# Tuning a nanobody against a DUF218 protein

The target is a bacterial DUF218 domain-containing protein. Its binding site spans several helices, an exposed strand edge and neighboring loops.

Target sequence: MVLEGPRLEGFIVLGAPVNPQGKPGRVARLRLVHALNLWRQGGAHGYILLTGGQRPGTYISEAQAMAGYALAWAEESWGLDFRVHLTTRLIVEENSLNTAASARNTLVLVQDLSLKEVGLVSDSLHMRRAHHLFRRHFRHHPINLYPLPVPGVLKHYWQNRRYLWLSKMALREGGAWLKLLGHRALFWRRGLR

Starting nanobody (VHH) sequence: QVQLQESGGGLVQPGGSLRLSCAASGFTVNDYFMSWVRQAPEKGLEWVSTILKNRNPAYYKDSVKGRFTVSRDNAKNTLYLQMNSLKPEDAAQYYCARDRVMVFGNSLKPKPLRGQGTQVTVSS

Numbering is sequential along each chain, with no antibody scheme applied. All structures and binding effects here are computed, and none is measured in a laboratory. Each design adds one mutation to the current lead, initially the starting nanobody.

## The CDR loops against the helices and strand

Problem: Binder Val101, in CDR3, rests against target Thr87 and Leu90. What happens to binding with V101Y?

Solution: Predicted binding deteriorates sharply, and no reliable pose emerges. A large aromatic ring probably cannot fit where valine sits.

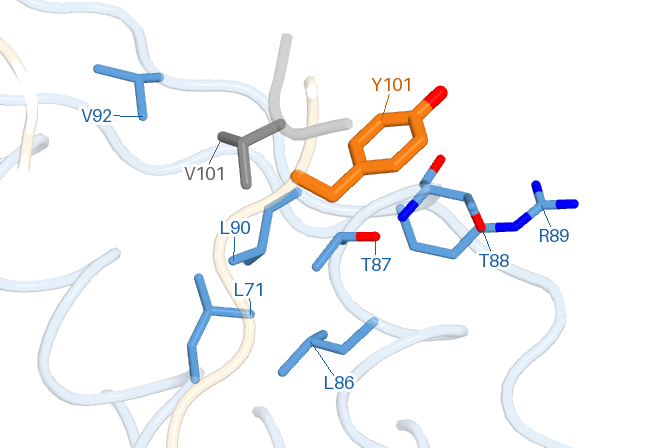
V101Y is overlaid on the earlier pose, with the old side chain gray, the new one orange and target residues, including Thr87 and Leu90, blue. Each close-up shows one of several predicted models, with close polar atoms joined by dashes; some don't hold up in repeat predictions, and the text doesn't count them.

Problem: Binder Phe33, in CDR1, lies against target Gln64 and Ala67. Does the F33M design bind less well than the current lead?

Solution: Yes, it is predicted to bind less well. Its contacts are uncertain, but flexible methionine may cover this helix less effectively than a flat ring.

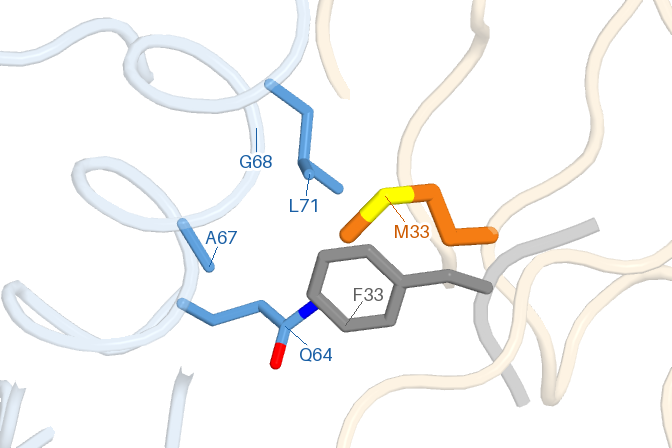
F33M is shown with target Gln64, Ala67 and Leu71.

Problem: Binder Asn56, in CDR2, only grazes target Tyr59. Does N56D improve binding?

Solution: No, it makes predicted binding worse. The added negative charge may be unwelcome, but with no dependable pose, the contacts leave this unexplained.

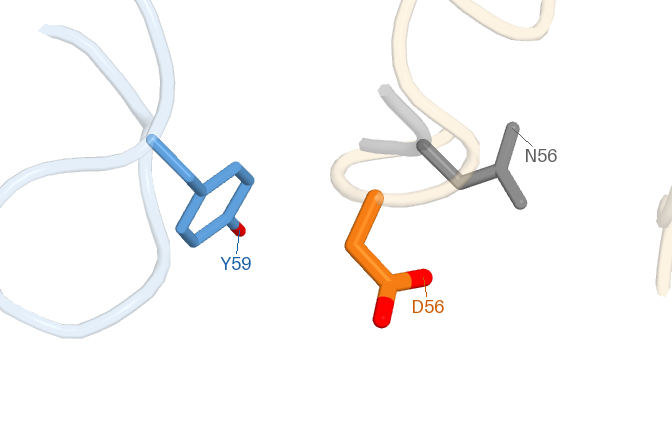
N56D is shown beside target Tyr59.

Problem: Binder Met102, in CDR3, touches target Ile91 and forms backbone hydrogen bonds with Leu90 and Val92. Could M102R cost the binder some grip?

Solution: No, the modelled grip tightens, and this design becomes the current lead. Arg102 keeps the Ile91 contact and Val92 bond but loses the Leu90 bond. Elsewhere, binder Leu45 meets target Leu80, and binder Asp62 gains a backbone hydrogen bond to target Glu76. The benefit may come from a small resettling of the whole interface.

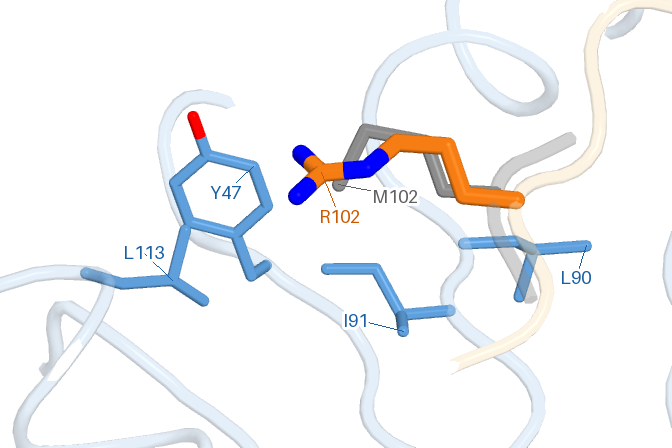
M102R is shown with target Leu90, Ile91 and Leu113.

## Around the target's Gln64 helix

Problem: Binder Phe33 now contacts target Gln64, Ala67 and Leu71. Is binding worse or better with F33S?

Solution: Far worse, by prediction, and the binder cannot be placed with confidence. Small, polar serine probably leaves the helix's hydrophobic patch uncovered.

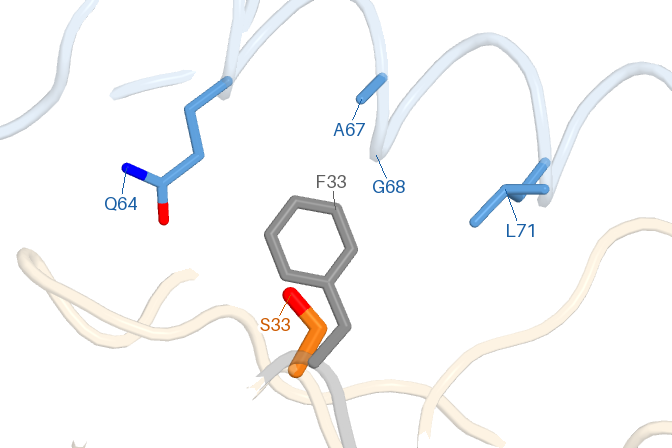
F33S is overlaid on the earlier pose near target Gln64, Ala67 and Leu71.

Problem: Binder Leu52, in CDR2, sits against target Gly68. What happens to binding with L52Q?

Solution: Binding is expected to deteriorate greatly, and the new contacts are uncertain. Glycine lets a partner lie close to the helix, where burying a polar amide is probably costly.

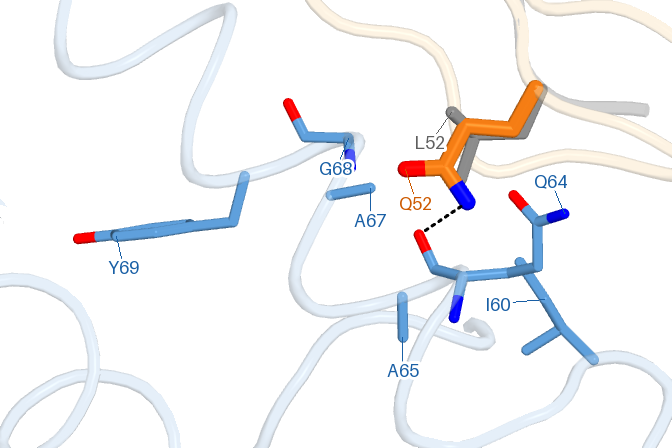
L52Q is shown with target Gln64, Ala65 and Gly68.

Problem: The binder's own Tyr59, in CDR2, covers target Lys23, Gly68, Tyr69 and Ala72. Does the Y59T design bind less well than the current lead?

Solution: Yes, far less well in the prediction, which offers no trustworthy pose. Threonine is probably too short to bridge the target's loop and helix as the ring does.

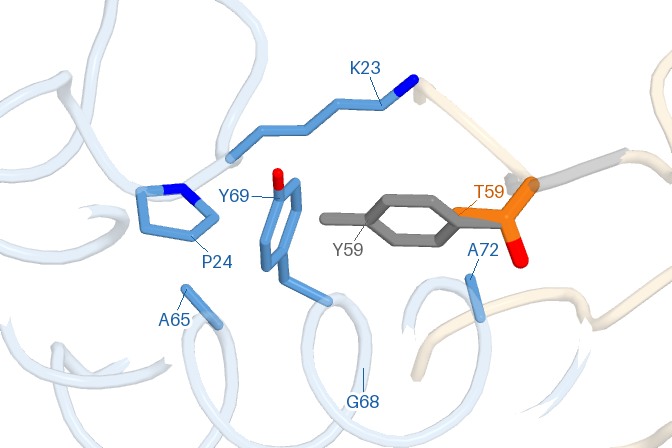
Y59T is overlaid on the earlier pose near target Lys23, Gly68, Tyr69 and Ala72.

Problem: Binder Lys53, in CDR2, touches target Gln64, makes a backbone hydrogen bond to it and forms a salt bridge with Glu94. Does K53R improve binding?

Solution: Yes, predicted binding improves, and K53R is carried forward. Arg53 keeps all three interactions, while binder Asp62 loses its bond to target Glu76 and binder Val101 leaves target Leu90. The contacts alone do not explain the gain, though arginine's broad guanidinium group may pair better with Glu94.

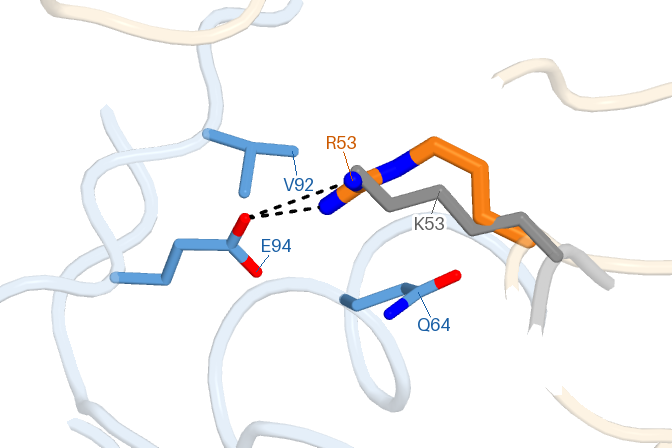
K53R is shown with target Gln64, Val92 and Glu94.

## The strand edge and flanking loops

Problem: Binder Phe104, in CDR3, pairs its backbone with target Val92 and touches Glu93, Val108 and Leu109. Could F104I cost the binder some grip?

Solution: Yes, the computed grip loosens. Ile104 keeps the Val92 bond and Leu109 contact and reaches target Ile91, but loses Glu93 and Val108. The shift away from Glu93 may contribute to the decline.

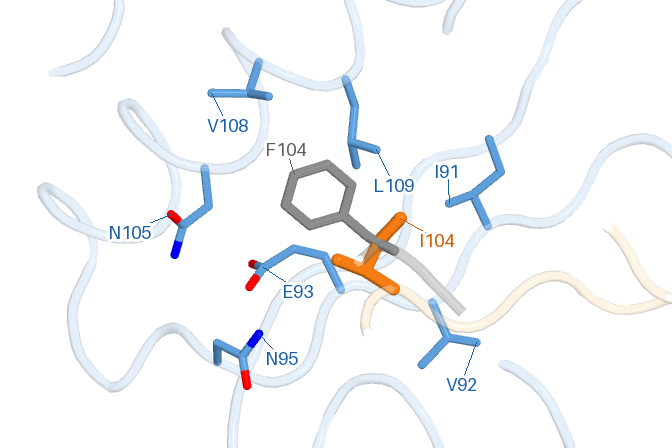
F104I is shown with target Ile91, Val92, Glu93, Val108 and Leu109.

Problem: Binder Arg55, in CDR2, leans on target Tyr59. Is binding worse or better with R55T?

Solution: Better, by prediction, so R55T joins the current lead. Thr55 hydrogen-bonds to the backbone of target Tyr59 and touches Ile60, while binder Arg53 loses its packing against target Gln64. A short side chain with both hydroxyl and methyl groups may fit this loop more closely.

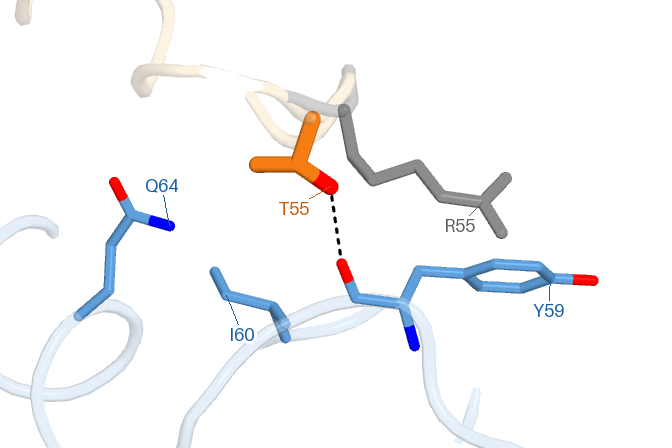
R55T is shown with target Tyr59, Ile60 and Gln64.

## Beside target Arg83 and Thr87

Problem: Binder Val101 now touches just target Thr87. What happens to binding with V101H?

Solution: Predicted binding falls steeply, with no convincing pose. Together with the tyrosine result, this suggests that the position has little room for a ring.

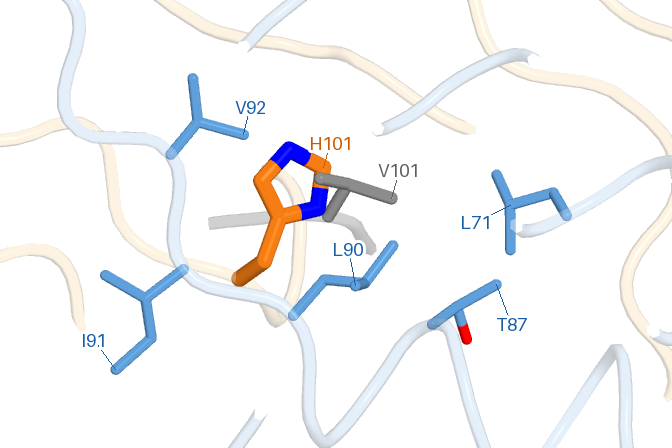
V101H is shown with target Leu71, Thr87 and Leu90.

Problem: Binder Asp99, in CDR3, forms a salt bridge with target Arg83. Does the D99E design bind less well than the current lead?

Solution: No, it is predicted to bind better, and the mutation is kept. Glu99 makes the same salt bridge. Its extra methylene may let the charges meet at a more comfortable distance or angle.

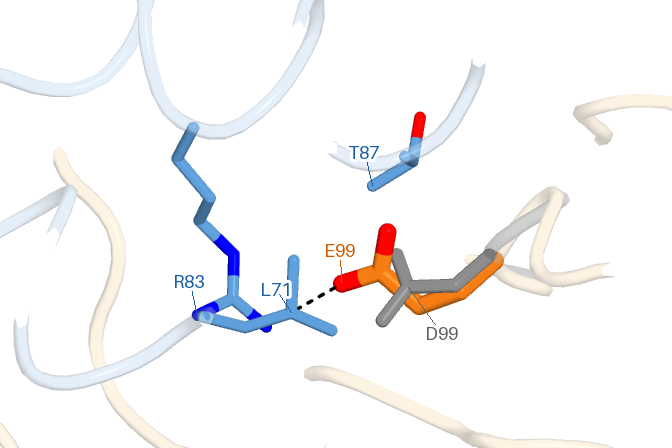
D99E is shown with target Leu71, Arg83 and Thr87.

## The loop and strand sides of the site

Problem: Binder Pro57, in CDR2, now lies against target Gly22 and Tyr59. Does P57V improve binding?

Solution: Yes, computed binding improves, and this design becomes the current lead. Val57 contacts target Gly22, Lys23 and Ile60. Binder Phe33 regains a lapsed contact with target Leu71, although binder Thr55 loses its hydrogen bond to target Tyr59. Removing proline's backbone constraint may help CDR2 settle against both target loops.

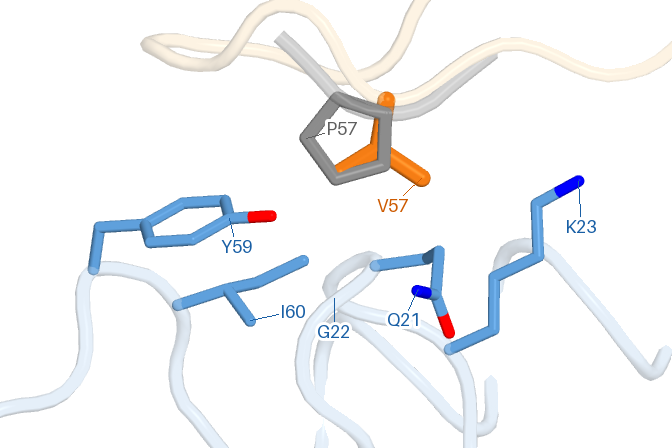
P57V is shown with target Gly22, Lys23, Tyr59 and Ile60.

Problem: Binder Phe104 still bonds to target Val92 and touches Glu93, Val108 and Leu109. Could F104T cost the binder some grip?

Solution: No, the predicted grip stays about as before, and the current lead is unchanged. Thr104 loses only Val108 and adds a hydrogen bond to the Val92 backbone. Binder Val101 and Val103 gain contacts with target Thr87 and Val92, respectively. These additions may offset the missing ring.

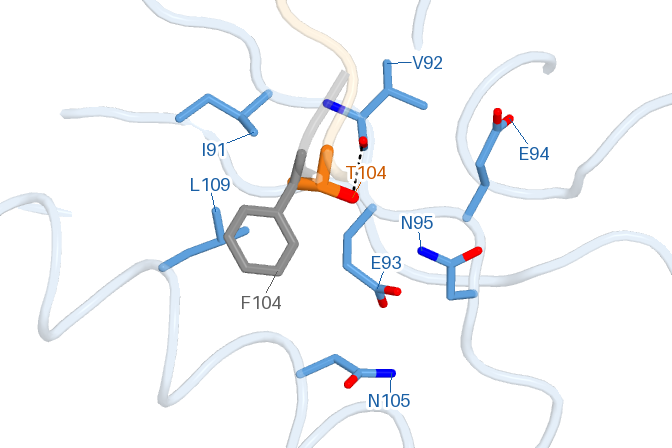
F104T is shown with target Val92, Glu93 and Leu109.

Problem: Starting from those same Phe104 contacts, is binding worse or better with F104L?

Solution: Neither, as predicted binding is roughly unchanged, so Phe104 stays. Leu104 also loses only Val108, while binder Val57 and Val103 pick up target Tyr59 and Val92, respectively. All three replacements give up Val108, but only isoleucine also gives up Glu93, suggesting that Glu93 matters more.

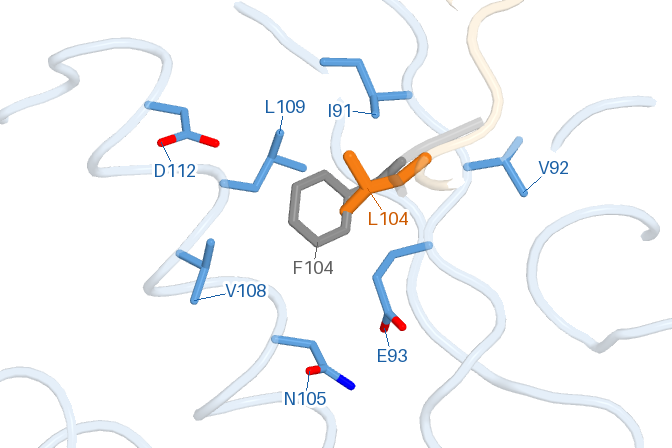
F104L is shown with target Val92, Glu93, Val108 and Leu109.

## The whole interface

The best design carries K53R, R55T, P57V, D99E and M102R. It is predicted to bind far better than the start, with a confidently modelled interface.

Final sequence: QVQLQESGGGLVQPGGSLRLSCAASGFTVNDYFMSWVRQAPEKGLEWVSTILRNTNVAYYKDSVKGRFTVSRDNAKNTLYLQMNSLKPEDAAQYYCARERVRVFGNSLKPKPLRGQGTQVTVSS

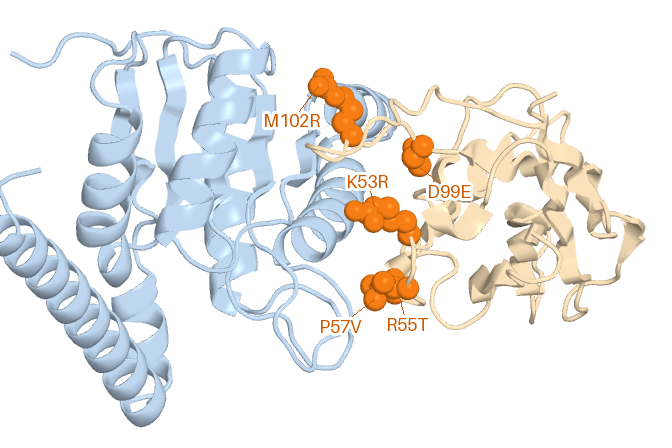
The final complex shows the target in pale blue, the binder in pale orange and the mutated side chains as orange spheres.

The predictions favor a binder that covers the target helix from Gln64 to Ala72 with aromatic rings at positions 33 and 59 and a hydrophobic leucine at 52. Around this patch, they favor long charged side chains, with binder Arg53 pairing with target Glu94 and binder Glu99 with target Arg83. Compact Thr55 and Val57 suit the target's loops. The binder's Leu45, Trp47, Thr50 and Lys61 add contacts with target Glu75, Leu80 and Arg83, though no mutation tests their importance.

At the strand edge, the predictions favor backbone pairing from binder positions 102 and 104 to target Val92. Arginine is preferred to methionine at 102, while 104 accepts phenylalanine, leucine or threonine, each touching target Glu93 and Leu109. The changes they advise against are bulky rings at 101, methionine or serine at 33, glutamine at 52, threonine at 59, aspartate at 56 and isoleucine at 104.